# Antibody Fv variants against a Legionellaceae YheU family protein

The starting design was an antibody Fv that sat across helix, strand and loop residues of its target, a YheU family protein from Legionellaceae. Nothing was assayed: all structures and effects on binding were model predictions.

Target sequence: MIEIDSSLLSKAHLDSLISQIIAQKAAYDGADKRGIDEKKQQLLQQIQQGLSVIVYDAKDHFYDVISAEEFQKSCP

Starting design: VH: EVQLVQSGAEVKKPGASVKVSCKASGYSLAFYPTHWVRQAPGQGLEWIGGILPVVGRRIYRRKFQGRVTMTADTSTSTVYMELSSLRSEDTAVYYCARFDHNGLSYWGQGTLVTVSS VL: DVQVTQSPSSLSASVGDRVTITCRSSQSLLTDRGRNMLSWYLHKPGKAPQLLIYEASKRASGVPDRFSGSGSGTDFTLTISSLQPEDFATYYCMQSYNDRLTFGQGTKVEIK

Predicted starting complex, target first:
């Protein structure tokens, strides 16, 4: 997995990318719009705090947000 | 509607460089890898390399390492491929293509590059 | 680098025939998420390649039902159940495991 440094993204690009990730996950969960907005704010806060990181999976070619702990475990 | 429109045909001499453009519309260029693929006369498809603009990641096939540079300008929604030290065997049609989870799902129309003395 | 090898290199067939093309990878293309990172393309002279099949078995949008893909890991198959006049072309498999792509050498399907 490749970490995307969120500090290098414009606010608009970061917002768009997080919305795409949530939309993909919501398709599995069936969450309504209100749940999506709350989840988005939670993920943005976690990223800002360094608790979660945005990643691109080069094997499966998708974007995700995972915990910083989980990311460190996936790195050799 | 997703489209990739490439720059026009080029005729070059050996030792020169060529820069081919690929303008994307209907999506954000930043978040999708763009790959370059060529076909020389009588040959199969050959991958050259790719770029993922959001992280500035560039991956080139080893045989092109040192001769190819891929860049992106997200403000103009354009990807560029520059191939230097051209040889006659670089004569080919060059394609750009958008990669997503579906593979190379959208292709440019191709750019003929002819290298002749 | 991951190598992919197609078989046959060429074949002759008639309209209505069932055509089978194989692709073998030097390593497994199955990811940890259970996706087979192999795709199939149709290419005609003077036109851009066209995606037919992705993830080994999923048809791309607008691709007719006569095209199907199967296989997992290292061995993959493209089948055209009833060949049509527009299907005479060169077919390529492509691996996309990681960021590096590899095309097979191609299979030319010709009129008998």
């Amino acid at each position: 997995m490749i970490e995307i440094d969120s500090s290098l993204l414009s606010k608009a690009h970061l917002d768009s990318l997080i919305s795409q990730i949530i939309a993909q996950k919501a398709a599995y969960d069936g969450a309504d719009k209100r749940g999506i907005d709350e989840k988005k704010q939670q993920l943005l806060q976690q990223i800002q705090q360094g608790l979660s990181v945005i990643v691109y999976d080069a094997k499966d070619h998708f974007y995700d947000v995972i915990s910083a702990e989980e990311f460190q475990k996936s790195c050799p | 509607e997703v489209q990739l429109v490439q720059s026009g045909a080029e005729v070059k001499k050996p030792g020169a460089s060529v820069k081919v453009s690929c303008k994307a519309s209907g999506y954000s260029l930043a978040f999708y890898p763009t790959h370059w693929v060529r076909q020389a006369p009588g040959q199969g498809l050959e991958w050259i390399g790719g770029i993922l603009p959001v992280v500035g990641r560039r991956i080139y096939r080893r045989k092109f390492q040192g001769r190819v540079t891929m860049t992106a300008d997200t403000s103009t929604s354009t990807v560029y491929m520059e191939l230097s030290s051209l040889r006659s065997e670089d004569t080919a049609v060059y394609y750009c293509a958008r990669f997503d989870h579906n593979g190379l799902s959208y292709w440019g129309q191709g750019t003929l590059v002819t290298v002749s003395s | 680098d991951v190598q992919v090898t197609q078989s046959p290199s060429s074949l002759s067939a008639s309209v209505g025939d069932r055509v089978t093309i194989t692709c073998r990878s030097s390593q497994s293309l199955l990811t940890d998420r259970g996706r087979n990172m192999l795709s199939w393309y149709l290419h005609k002279p003077g036109k851009a390649p066209q995606l037919l099949i992705y993830e080994a078995s999923k048809r791309a949008s607008g691709v007719p039902d006569r095209f199907s893909g199967s296989g997992s890991g290292t061995d993959f198959t493209l089948t055209i159940s009833s060949l049509q006049p527009e299907d005479f072309a060169t077919y390529y498999c492509m691996q996309s495991y990681n960021d590096r792509l590899t095309f097979g050498q191609g299979t030319k399907v010709e009129i008998k």

Binder residues are marked HC (heavy chain) or LC (light chain) and numbered sequentially along each chain; unmarked residues belong to the target.

HC F31 lay against H13, L17 and Y63, with a backbone hydrogen bond to Y63. HC L52, HC V54, HC V55 and HC R57 met Y56, Y63, I4 and I2, respectively, while HC F99 rested on H61. LC T31, LC R33 and LC R35 surrounded D60, LC Y97 touched K59, and the backbones of LC S96 and LC N98 hydrogen-bonded to H61. This design was the first reference, the running best on which each step was built and judged.

## Step 1: LC R to G at position 33, LC S to T at position 96

Predicted affinity decreased with this pair. LC R33 had covered D60 and F62, and LC S96 had bonded to H61. The variant could not be placed reliably, so the loss of arginine's long side chain was only a possible cause.

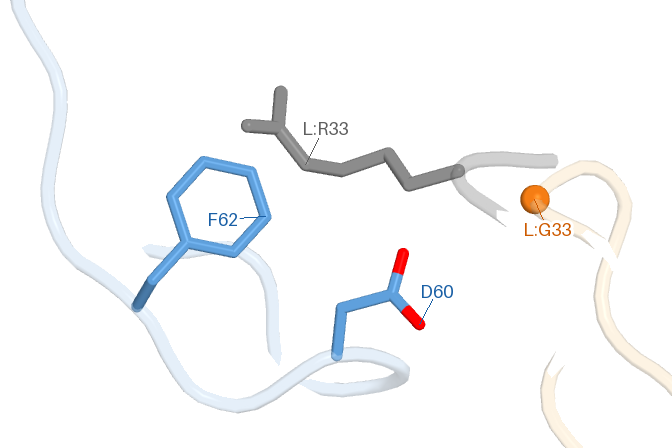
LC R to G at position 33 near D60 and F62, with the old side chain gray, the new orange and the target blue. In every panel, a dashed line is a polar contact in that particular model; a bond that most other predictions lack is treated as absent in the text.

## Step 2: HC V to Y at position 54, LC R to N at position 33

Tyrosine and asparagine were expected to make a weaker binder. No dependable structure emerged, but tyrosine may have crowded Y63, or asparagine fallen short of D60 and F62.

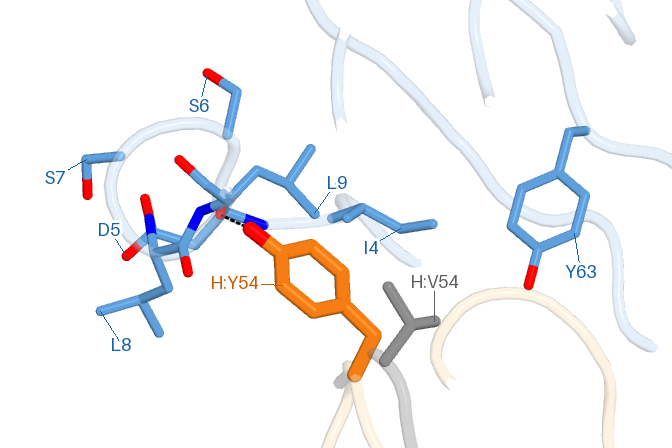
HC V to Y at position 54 near I4, L9 and Y63.

## Step 3: HC V to I at position 54, LC D to L at position 99

These mutations left predicted affinity about the same and were not kept. HC I54 reached I4 and L9 as well as Y63, and LC L99 settled against A58. Loss of the LC N98 hydrogen bond to H61 may have offset the added packing.

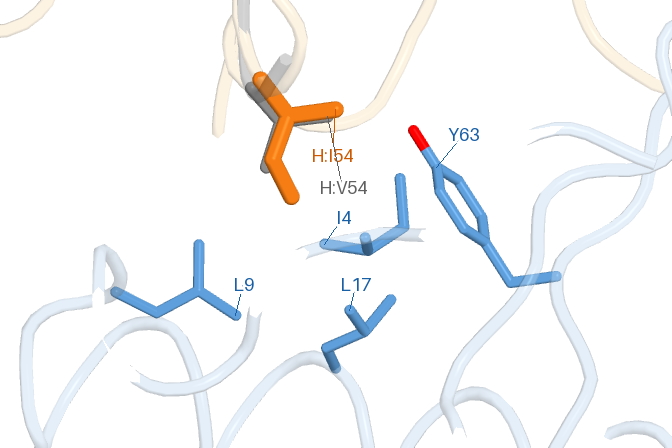
HC V to I at position 54 among I4, L9, L17 and Y63.

## Step 4: HC R to W at position 57, HC F to T at position 99

Together, tryptophan and threonine decreased predicted affinity. The original residues had contacted I2 and H61, respectively. With the new geometry uncertain, neither site could be singled out.

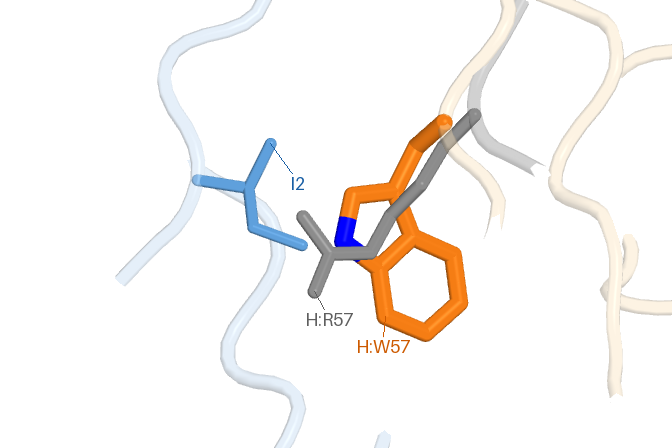
HC R to W at position 57 beside I2.

## Step 5: HC F to W at position 31, LC T to H at position 31

This variant was expected to be a weaker binder. Its placement was unresolved, but tryptophan may have been too bulky against H13 and L17, and histidine lacked the hydroxyl that threonine offered D60.

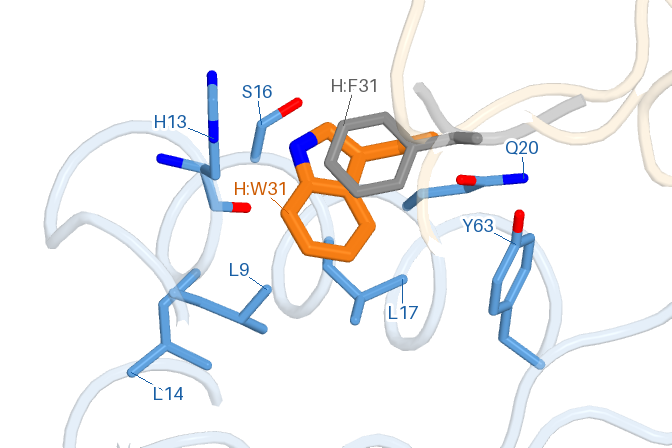
HC F to W at position 31 near H13, L17 and Y63.

## Step 6: HC F to R at position 99, LC D to G at position 32

With arginine and glycine, predicted affinity decreased. HC F99 had rested on H61, whereas LC D32 only grazed K59. Replacing the ring with a charge was a plausible cause, though no reliable complex was available to check.

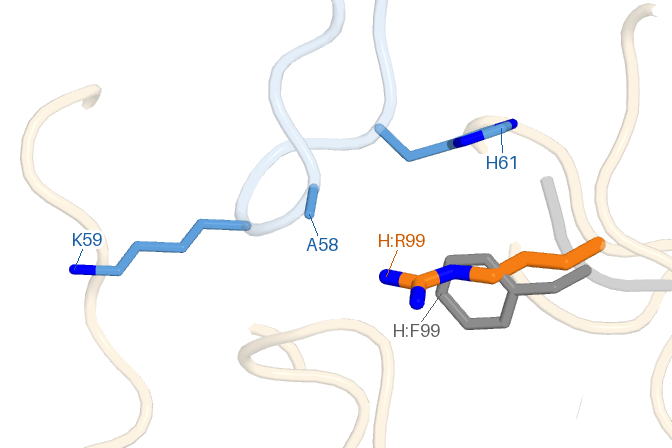
HC F to R at position 99 near A58, K59 and H61.

## Step 7: HC V to A at position 55, HC F to L at position 99

Predicted affinity held steady with this pair, and the reference stood. HC A55 barely reached I4 and LC N98 lost its bond to H61, but HC L99 preserved the packing on H61. A nonpolar side chain there apparently did not need a ring.

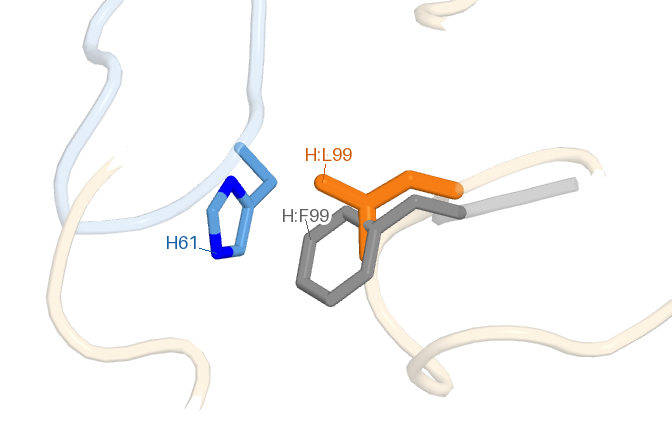
HC F to L at position 99 beside H61.

## Step 8: LC R to N at position 33, LC R to S at position 35

Replacing both arginines decreased predicted affinity. LC R35 had formed a salt bridge with D60 and bonded to its backbone, while LC R33 covered D60 and F62. Short polar residues probably could not reach as far, although their positions remained uncertain.

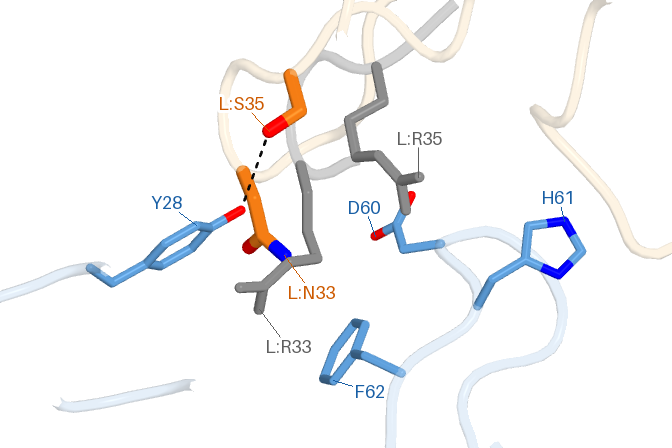
LC R to N at position 33 and R to S at position 35 near D60, H61 and F62.

## Step 9: HC V to S at position 55, LC S to G at position 96

These smaller residues made little difference to predicted affinity and were not adopted. LC G96 still bonded to H61, since a backbone bond needs no side chain. HC S55 only brushed I4, HC V54 gained L9, and LC N98 lost its bond to H61.

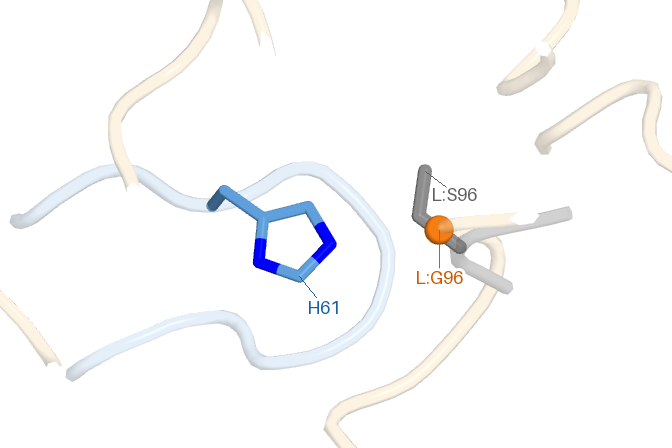
LC S to G at position 96 beside H61.

## Step 10: HC F to Y at position 31, LC S to R at position 96

A weaker binder was expected from this combination. The model found no convincing arrangement; an added hydroxyl near nonpolar L17, or a long arginine near H61, may have fitted poorly.

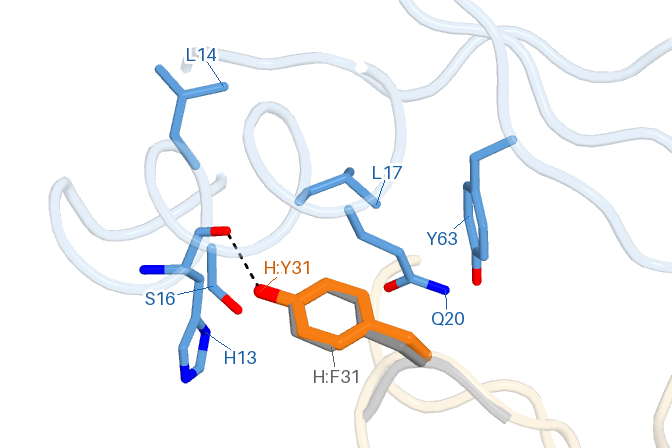
HC F to Y at position 31 near H13, L17 and Y63.

## Step 11: HC V to A at position 54, LC R to N at position 35

Shortening both side chains decreased predicted affinity. The mutations removed the charge that paired with D60 and may have thinned the packing on Y63, but the new contacts could not be established.

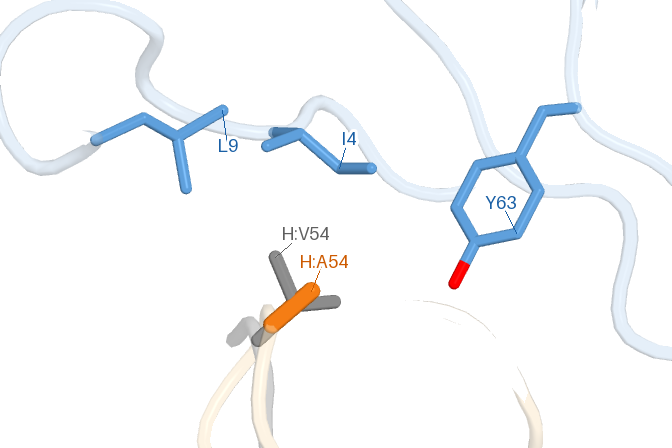
HC V to A at position 54 near I4, L9 and Y63.

## Step 12: LC T to P at position 31, LC R to S at position 33

The proline and serine variant was expected to bind more weakly. Both original residues had engaged D60, threonine through a hydrogen bond. Proline may also have distorted the loop, though no trustworthy structure showed this.

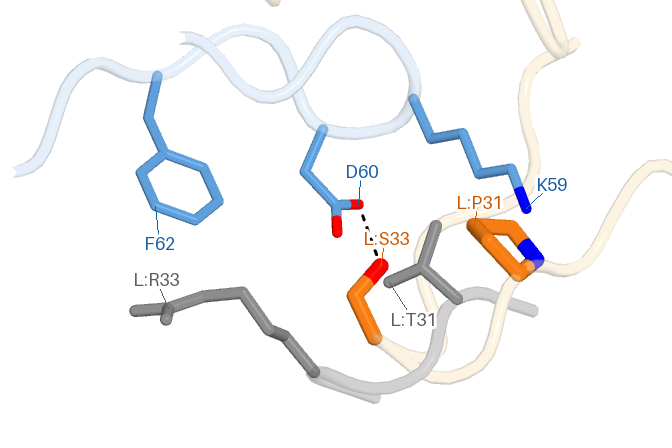
LC T to P at position 31 and R to S at position 33 near K59, D60 and F62.

## Step 13: HC V to A at position 55, LC Y to F at position 97

Predicted affinity increased, and both mutations entered the reference. LC F97 lay against K59 as tyrosine had, while HC A55 largely withdrew from I4. HC V54 gained L9, and HC F31 lost its packing on Y63. These mixed shifts neither explained the gain nor assigned it to one mutation.

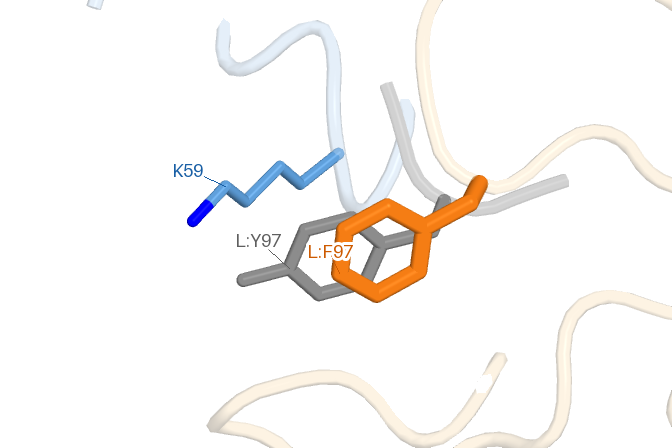
LC Y to F at position 97 beside K59.

## Step 14: HC P to R at position 33, LC N to P at position 98

Against the new reference, this pair decreased predicted affinity. HC P33 had only skimmed Y56, as LC N98 had A58 and H61. The complex was too uncertain to interpret, but removing one proline and adding another may have reshaped the loops.

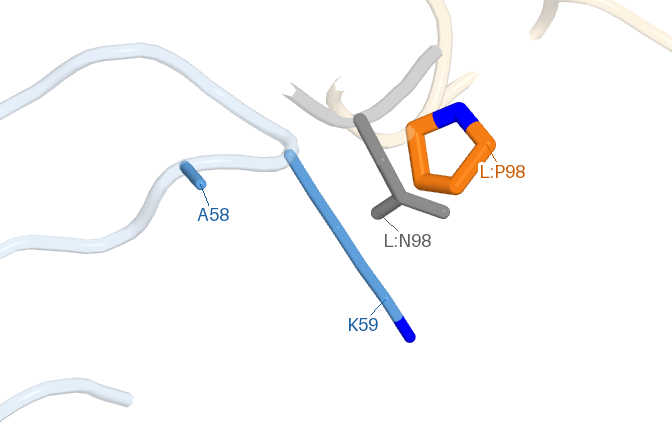
LC N to P at position 98 near A58 and K59.

## Step 15: LC T to S at position 31

Serine left predicted affinity essentially unchanged, so threonine stayed. The hydrogen bond to D60 survived while the packing against it lapsed, suggesting that the hydroxyl mattered more than the methyl group.

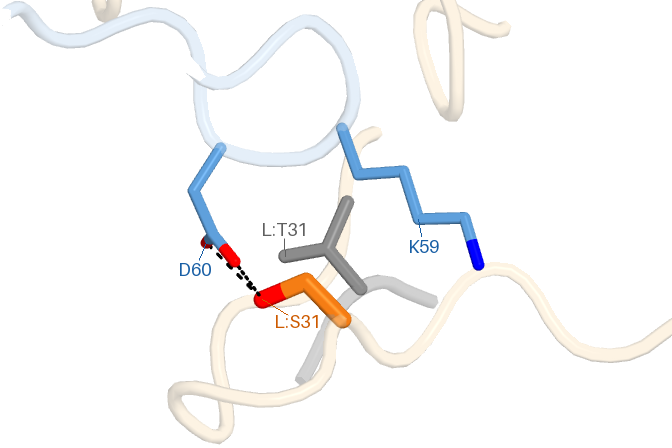
LC T to S at position 31 near K59 and D60.

## Step 16: HC S to I at position 28

The isoleucine variant was expected to be a stronger binder and became the reference. HC S28 had made no lasting contact, whereas HC I28 leaned on H13. The larger nonpolar side chain probably helped by covering more of the target helix.

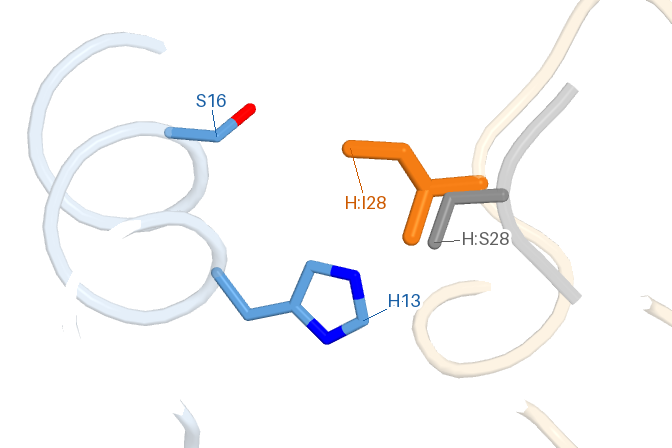
HC S to I at position 28 near H13 and S16.

## Step 17: HC F to E at position 31, HC A to N at position 55

Predicted affinity decreased sharply with these mutations. HC F31 had covered H13, S16 and L17, while HC A55 scarcely met I2 and I4. Trading the ring for a charge near L17 seemed the likelier cause, but that change was not isolated and no credible pose resulted.

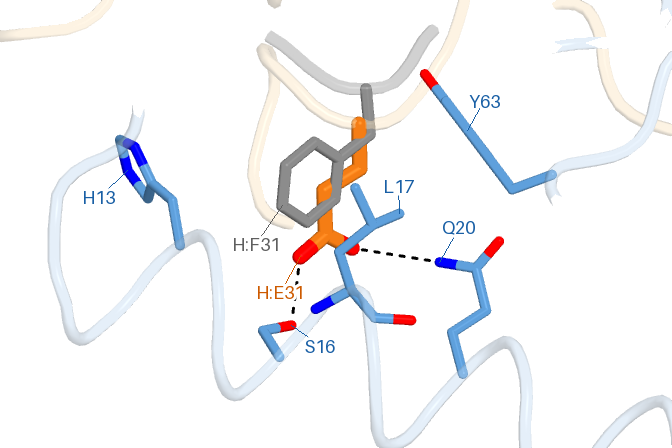
HC F to E at position 31 near H13, S16, L17 and Y63.

## Step 18: HC V to I at position 54, LC R to Y at position 35

Isoleucine and tyrosine together increased predicted affinity and were kept. HC I54 retained valine's contacts with I4, L9 and Y63. LC Y35 gave up arginine's bonds to D60 and packed against F62 instead. LC R33 left F62 and formed a salt bridge with D60, while HC H101 bonded to the D60 backbone and met F62. Neighbors thus appeared to take over the lost arginine's role, though neither mutation was tested alone.

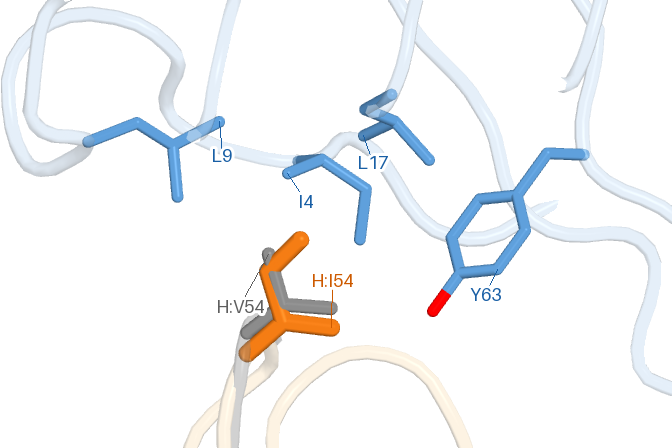
HC V to I at position 54 among I4, L9, L17 and Y63.

## The final design and what the predictions favored

The step 18 variant was the best overall and was expected to be a far stronger binder than the start, with a moderately confident interface. Its new residues were HC I28, HC I54, HC A55, LC Y35 and LC F97.

Final design: VH: EVQLVQSGAEVKKPGASVKVSCKASGYILAFYPTHWVRQAPGQGLEWIGGILPIAGRRIYRRKFQGRVTMTADTSTSTVYMELSSLRSEDTAVYYCARFDHNGLSYWGQGTLVTVSS VL: DVQVTQSPSSLSASVGDRVTITCRSSQSLLTDRGYNMLSWYLHKPGKAPQLLIYEASKRASGVPDRFSGSGSGTDFTLTISSLQPEDFATYYCMQSFNDRLTFGQGTKVEIK

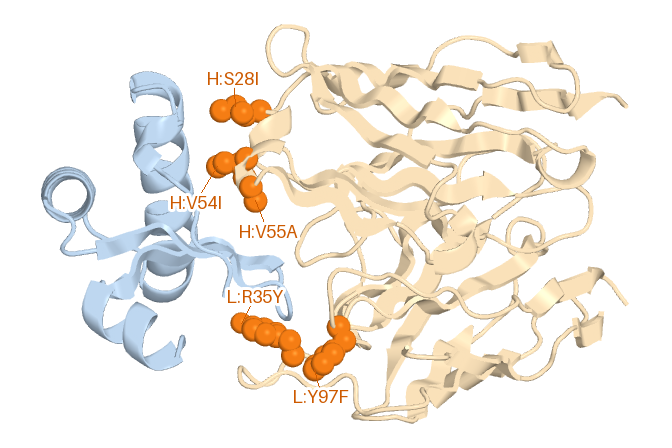
The final complex, with the target pale blue, the binder pale orange and side chains that differ from the start as orange spheres.

The predictions favored nonpolar cover on the target helix, with HC I28 on H13 and HC F31 across H13, S16 and L17. They also favored a medium, branched side chain at HC position 54 against I4, L9 and Y63, while HC position 55 could be small. H61 accepted phenylalanine or leucine at HC position 99 and a backbone bond from a small residue at LC position 96.

Around D60, the preferred arrangement combined a hydroxyl at LC position 31, a salt bridge from LC R33 and a hydrogen bond from HC H101, with aromatic LC Y35 on F62. HC Y32, HC L52 and HC R57 completed the interface at Q20, Y56 and I2.

The predictions disfavored variants that replaced HC F31 or LC R33, put tyrosine or alanine at HC position 54, made HC position 99 polar or charged, placed short polar residues at LC position 35, or added or removed loop prolines. These cautions all came from paired mutations, so each residue's share remained an inference.